Client: How does a nanobody cover the greasy helical surface of this Pseudomonadota phage tail assembly protein while satisfying the polar and charged groups around it?

The target sequence: MKEKQTTDGADLATNQPITLDVPIVRGTTQITEVTINKPNSGALRGTRLQALIETDVDSLIRVLPRITTPNLTAAEVANLDPADLYQLSQAVAIFFLPNSVRSDFLNS

The starting nanobody: QVQLVESGGGLVQAGGSLRLSCAASGSIVFFLLRGWYRQAPGKQRELVAAILAAGLKYYGDFVKGRFTISRGNAKNTVYLQMNSLSVEDTAVYYCAAVVVDDDERITLYWGQGTQVTVSS

Structure prediction before any mutation:
């Protein structure tokens, strides 16, 4: 039997869920946590890197629906609490760091 | 090309303070990250402090509120204010920057390091 160590291993660089200060309501359910997935080039289409990193709302409305789990809609991104939008934008920024330093900023 | 130049290292008594500076020059559109790492003999390089493009700051656990990273009024300069230094803080301190250039290339640059020595 093999036990997993929590200080190192295959679970580093995992996409940690981000808890929203203001949940998103969908009918009778709520989205209380959002995970940012690593963007690919298709997800970034039409978006300048600098605008995305500096928390440009139009850029985030375009990109976040493509890279979130659960996938948020453009309308839901546009109505996010400002603190939640900021937190999500910072999580995106970490994925642009080179691998040699990226793990220093991930929650693991 | 980007160059990082550290200054402010040296010898200090335990309990004392130092302020490190890092000035960047070259083809820089913006910084994704600027920060400080350190390496003591026989140990791995470790994060001391970093600041992301939007201003979010990170500190290594060992910092315990003693160090502060800040951006200078001068463009392309960052500082590390180090207070309450102890002998365990003796290391070479490296400035690091992740830079986006005119070609939208993302590159990690390191300074040559500045020695900090804390005597008891």
């Amino acid at each position: 039997m093999k036990e997993k160590q929590t200080t190192d291993g295959a679970d580093l660089a995992t996409n940690q869920p981000i808890t929203l200060d203001v949940p998103i309501v969908r009918g009778t359910t709520q989205i209380t946590e959002v995970t940012i997935n690593k963007p690919n080039s298709g997800a970034l289409r039409g978006t300048r890197l600098q605008a995305l990193i500096e928390t440009d709302v139009d850029s985030l409305i375009r990109v976040l629906p493509r890279i979130t789990t659960p996938n948020l809609t453009a309308a839901e991104v546009a109505n996010l609490d400002p603190a939640d939008l900021y937190q999500l934008s910072q999580a995106v920024a970490i994925f642009f760091l080179p691998n040699s330093v990226r793990s220093d900023f991930l929650n693991s | 090309q980007v160059q990082l130049v550290e200054s402010g290292g040296g010898l200090v008594q335990a309990g004392g303070s130092l302020r490190l500076s890092c000035a960047a020059s070259g083809s820089i559109v913006f910084f994704l990250l600027r920060g400080w790492y350190r390496q003591a003999p026989g140990k791995q390089r470790e994060l001391v402090a970093a600041i992301l493009a939007a201003g979010l700051k990170y500190y290594g656990d060992f910092v315990k509120g003693r160090f502060t990273i800040s951006r200078g009024n001068a463009k392309n300069t960052v500082y590390l204010q180090m207070n309450s230094l102890s002998v365990e803080d003796t290391a070479v301190y490296y400035c690091a920057a992740v830079v986006v250039d005119d070609d939208e290339r993302i590159t990690l640059y390191w300074g040559q390091g500045t020695q900090v020595t804390v005597s008891s």

Consultant: All structures and binding effects here are computed predictions, not laboratory measurements. Numbering is sequential along each chain, rather than by an antibody scheme. Swaps are always in the binder, and the partners they touch are the target's.

Client: In CDR3, V100 touches target L49, and I106 touches L49 and F96. Does binding rise after V100L and I106Y?

Consultant: No, predicted binding falls. No reliable pose emerges, so crowding by the larger side chains is only a guess.

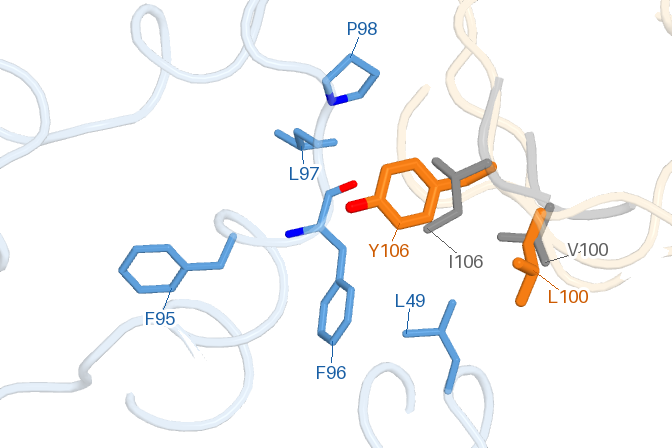
I106Y and V100L are overlaid on the earlier pose near target L49 and F96, with old side chains gray, new ones orange and target residues blue. Only one of the repeated predictions is pictured each time, with dashes for its possible hydrogen bonds; the text goes by what most predictions agree on, which may be fewer bonds.

Client: CDR1's L33 meets target L97 and F105, and CDR2's Y58 also meets F105. Where does the L33F, Y58W variant land?

Consultant: On par in the predictions, so the start remains the working design. F33 adds target V101 and W58 adds G9, but binder V100 loses L49, perhaps offsetting the gains.

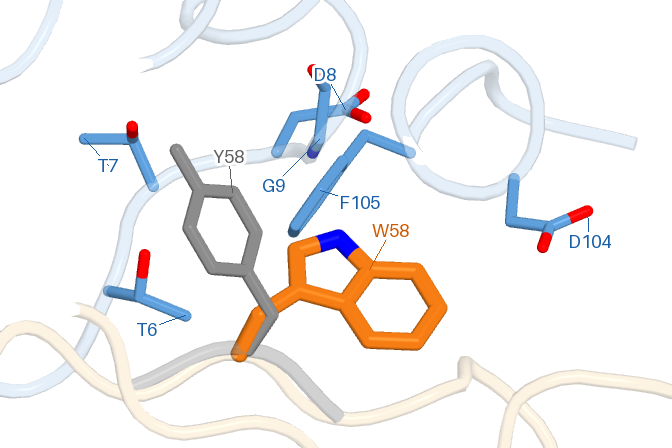
Y58W appears near target G9 and F105, with the old binder overlaid on the new pose.

Client: CDR1's V29 grazes target Q50, while CDR3's V98 rests on L97 and P98. What do V29N and V98M do to affinity?

Consultant: They sharply reduce predicted affinity. Methionine may be too long here, but there is no dependable pose to show it.

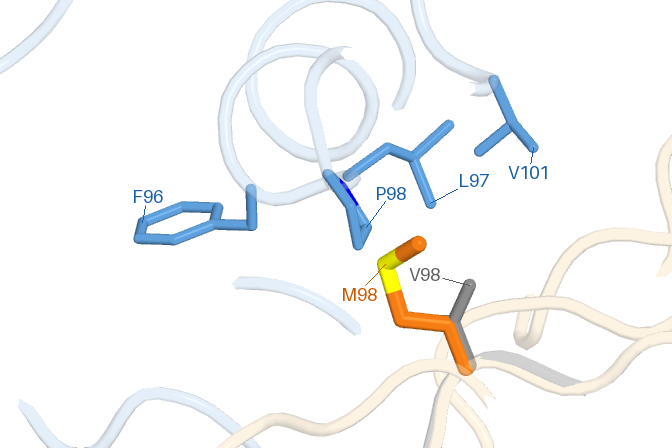
V98M is overlaid on the earlier pose beside target L97 and P98.

Client: CDR1's I28 has no stable contact, and Y58 lies against target F105. Does binding rise after I28G and Y58R?

Consultant: Yes, predicted binding rises, and this becomes the working design. R58 keeps F105 and hydrogen-bonds to the backbone of target D104. The pose shifts, bringing binder F30 onto target I53 and E54. The new bond may help, as may glycine's flexibility, but their effects are inseparable.

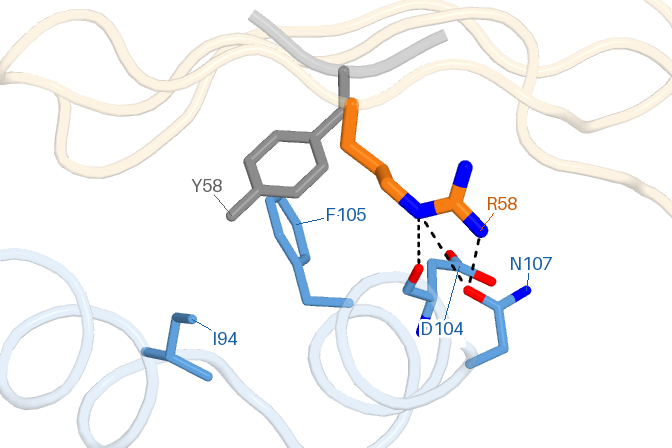
Y58R is shown with target D104 and F105.

Client: CDR1's L32 touches target I53, F96 and L97. CDR3's E104 touches L49 and hydrogen-bonds to its backbone. Where does L32I with E104G land?

Consultant: Below the working design, as modelled. I32 loses F96, and G104 only brushes L49. Branching nearer the backbone may fit poorly at 32, while glycine has no side chain to supply the bond.

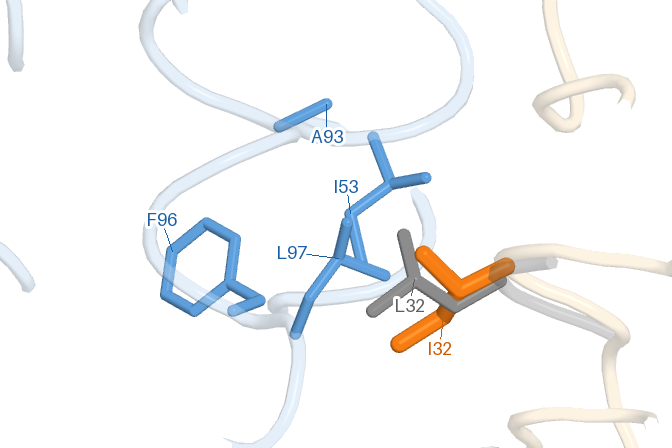
L32I is shown with target I53, F96 and L97.

Client: Near that same L32, CDR1's F30 covers target Q50, I53 and E54. What do F30Q and L32N do to affinity?

Consultant: They leave predicted affinity about the same and are not kept. Q30 retains only Q50, while N32 hydrogen-bonds to the backbone at target A93 and F96. Polar bonding may compensate for lost packing.

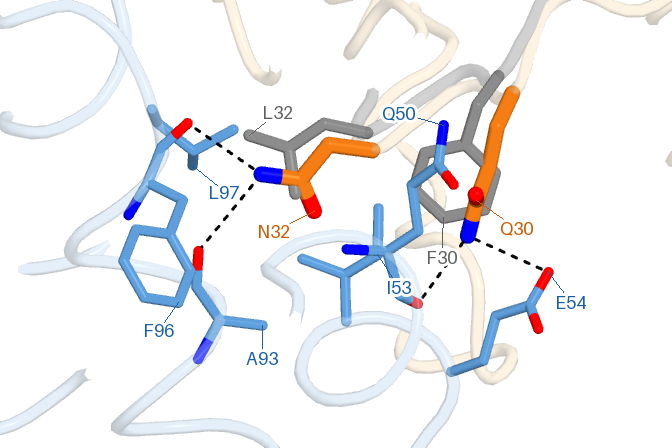
L32N and F30Q are shown with target Q50, I53, A93 and F96.

Client: V98 sits on target L97 and P98, and CDR3's L108 on V101. Does binding rise after V98L and L108N?

Consultant: No, it is predicted to fall. L98 loses L97, and N108 finds no lasting partner, which suggests poorer coverage of this hydrophobic stretch.

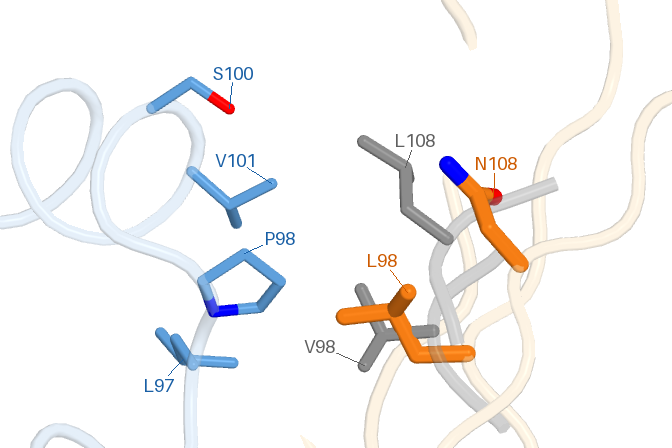
V98L and L108N are shown with target L97, P98 and V101.

Client: In CDR2, L52 touches target L97 and F105, and L56 touches Q90. Where does the L52N, L56M variant land?

Consultant: Above the working design in the predictions, so both swaps carry forward. In a shifted pose, N52 meets target L12, and M56 reaches A10, L12, I18, Q87 and A91. Binder K57 pairs backbone to backbone with target A10 and L12. Engaging this loop plausibly explains the gain, though neither swap earns sole credit.

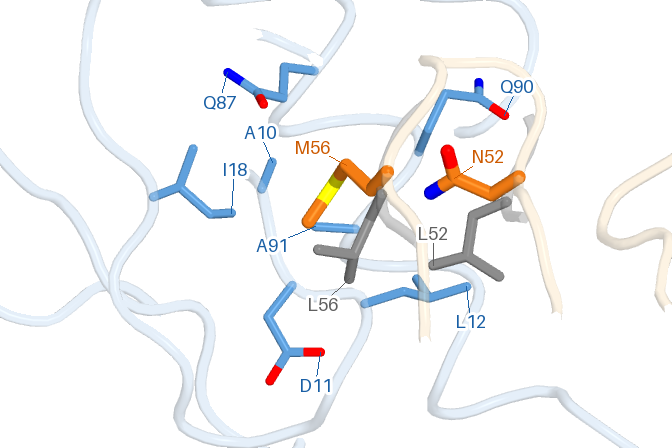
L56M and L52N appear near target L12, I18 and Q87, with the old binder overlaid on the new pose.

Client: In CDR3, D101 skims target Q50, and L108 now skims P98, S100 and V101. What do D101K and L108F do to affinity?

Consultant: They greatly reduce predicted affinity, leaving no trustworthy pose. Reversed charge or added bulk could be responsible, but such light contacts do not explain it.

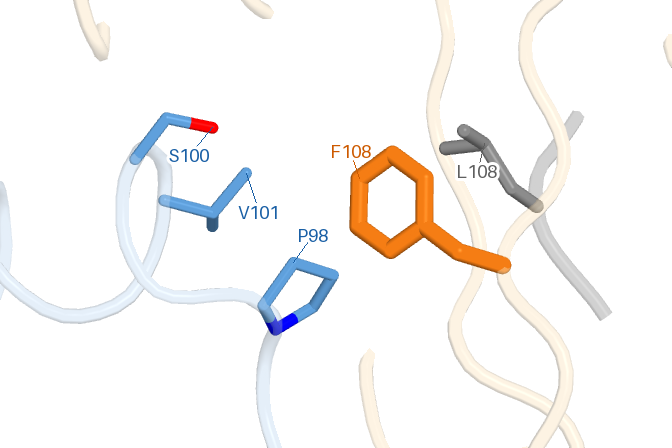
L108F is shown with target P98, S100 and V101.

Client: CDR2's A54 contacts target Y86 and Q90, and V98 still contacts L97 and P98. Does binding rise after A54L and V98F?

Consultant: No, modelled binding falls steeply. L54 loses Q90, F98 trades P98 for V101 and F105, and binder E104 loses its hold on target Q50. The extra bulk may disturb how the binder seats.

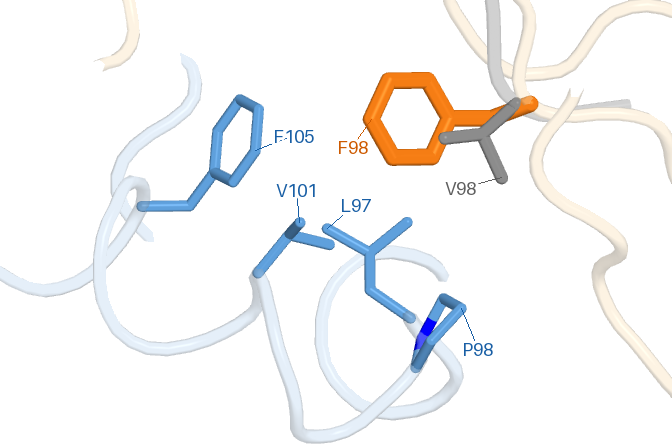
V98F is shown with target L97, P98, V101 and F105.

Client: Binder R58 now salt-bridges target D11, touches L12, A13 and F105, and hydrogen-bonds to D104 and N107. Binder E104 salt-bridges R48 and holds Q50. Where does R58W with E104D land?

Consultant: On par, as computed, so the working design stands. The pose shifts, W58 settles on target I94, and the binder's new aspartate hydrogen-bonds to Q50. These contacts may compensate for the lost salt bridges.

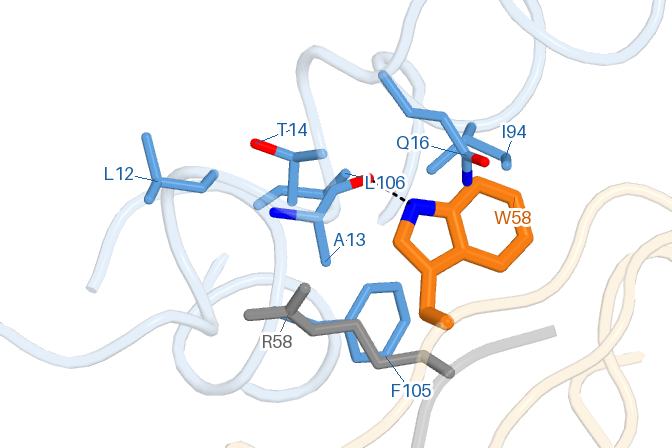
R58W is shown with target L12, I94 and F105.

Client: F30 now touches target I53 and Q90. CDR2's A53 touches Q90 and bonds through its backbone to Y86. What do F30V and A53E do to affinity?

Consultant: They raise predicted affinity and join the working design. V30 fits against target Q50, I53 and E54, while E53 keeps alanine's contacts. Binder D102 gains hydrogen bonds to R48 and Q50. The smaller valine may let the loops settle, though glutamate could also contribute.

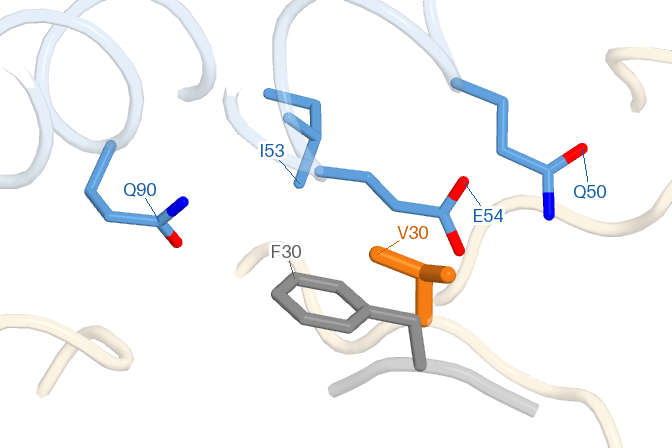
F30V is shown with target Q50, I53, E54 and Q90.

Client: CDR1's F31 grazes target I53 and Q90, and CDR2's K57 pairs with L12's backbone. Does binding rise after F31S and K57N?

Consultant: No, computed binding falls. S31 still grazes I53 and N57 keeps the pairing, but binder M56 loses target I18. That loss may matter, though the contacts explain little.

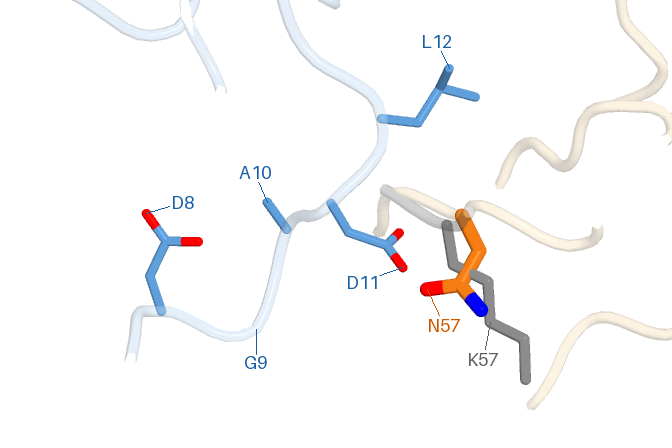
K57N is shown with target D8, D11 and L12.

Client: L32 now touches target I53 and A93. Binder E104 salt-bridges R48 and bonds to the backbone at L49 and Q50. Where does L32Y with E104R land?

Consultant: Far below the working design in the predictions. Y32 adds target L97 and a bond to I94's backbone, but R104 puts positive charge beside R48, and binder V30 loses I53 and E54. Repulsion is a likely cause, perhaps alongside tyrosine's bulk.

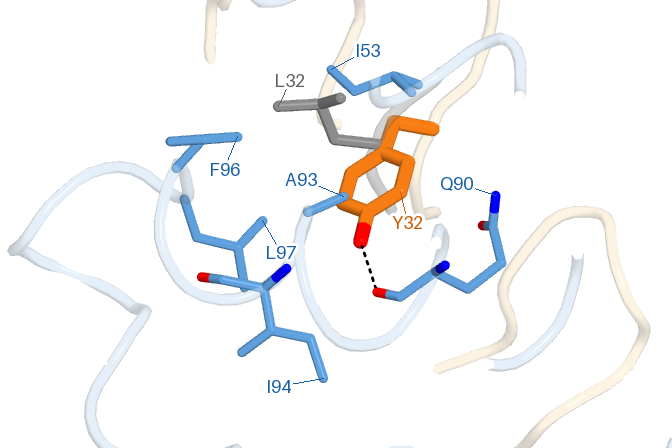
L32Y is shown with target I53, A93, I94 and L97.

Client: K57 still pairs with target L12, and D101 lightly touches Q50. What do K57E and D101I do to affinity?

Consultant: They cut predicted affinity severely. The backbone pairing survives, but I101 has no stable partner and binder V30 loses target Q50, I53 and E54. Glutamate may suit the acidic loop around target D8 and D11 poorly, although the contacts do not establish that.

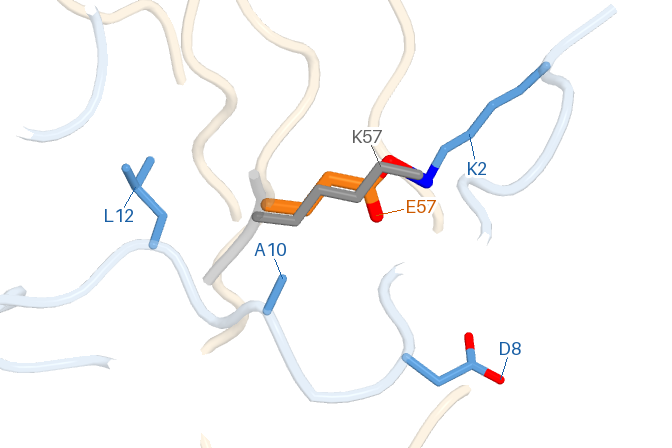
K57E is shown with target K2, D8, A10 and L12.

Client: With D101 brushing target Q50 and I106 resting on L49, F96 and P98, does binding rise after D101N and I106V?

Consultant: No, predicted binding stays flat, and neither is kept. N101 still brushes Q50, and V106 retains only P98. Binder V100 picks up target L49, possibly covering for the shorter side chain.

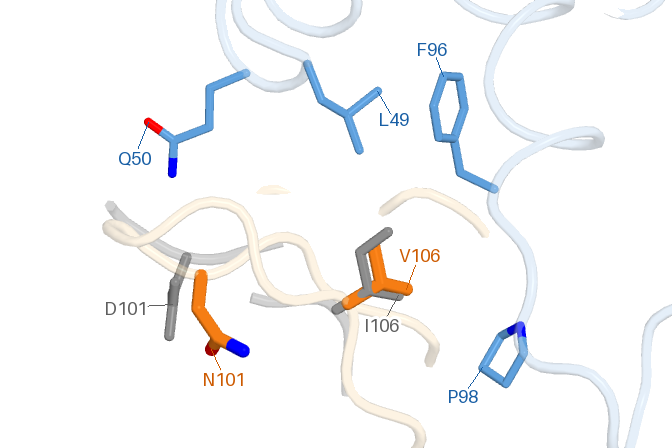
I106V and D101N are shown with target L49, Q50, F96 and P98.

Client: Which design comes out best overall?

Consultant: The one carrying I28G, F30V, L52N, A53E, L56M and Y58R. It is predicted to bind far better than the start, with a confidently modelled interface.

Its sequence: QVQLVESGGGLVQAGGSLRLSCAASGSGVVFLLRGWYRQAPGKQRELVAAINEAGMKRYGDFVKGRFTISRGNAKNTVYLQMNSLSVEDTAVYYCAAVVVDDDERITLYWGQGTQVTVSS

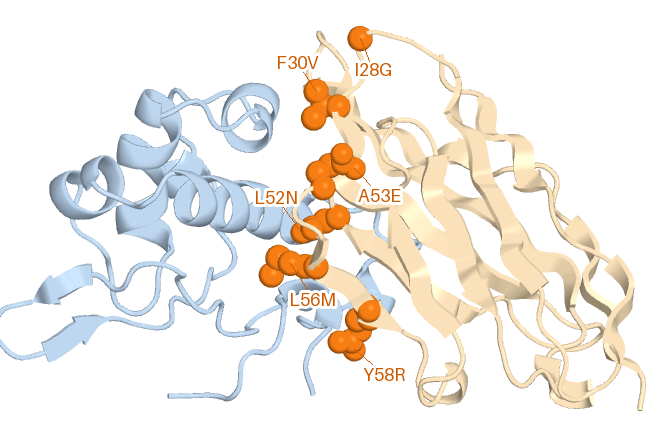
The final complex shows the target in pale blue and the binder in pale orange, with side chains changed from the start as orange spheres.

Client: What does this target want from a binder?

Consultant: The predictions favor modest hydrophobic side chains on its helices and their edges: binder V30 and L32 on target I53, V98 on L97 and P98, and I106 on L49 and F96. Binder L33, L47 and A50 cover target F105, while framework Y37 hydrogen-bonds to D104.

In CDR2, they favor N52 with a long, flexible M56 against target L12, and lysine retained at 57, where the backbones pair. Arginine at 58 offers both packing and hydrogen bonds, though a tryptophan variant ties. Binder position 104 does best with an acid facing target R48 and Q50.

They disfavor enlarging V98, replacing L108 with asparagine or phenylalanine, putting tyrosine at 32 or 106, and reversing charge at binder 57, 101 or 104. Because the swaps come in pairs, each single-position preference remains an inference.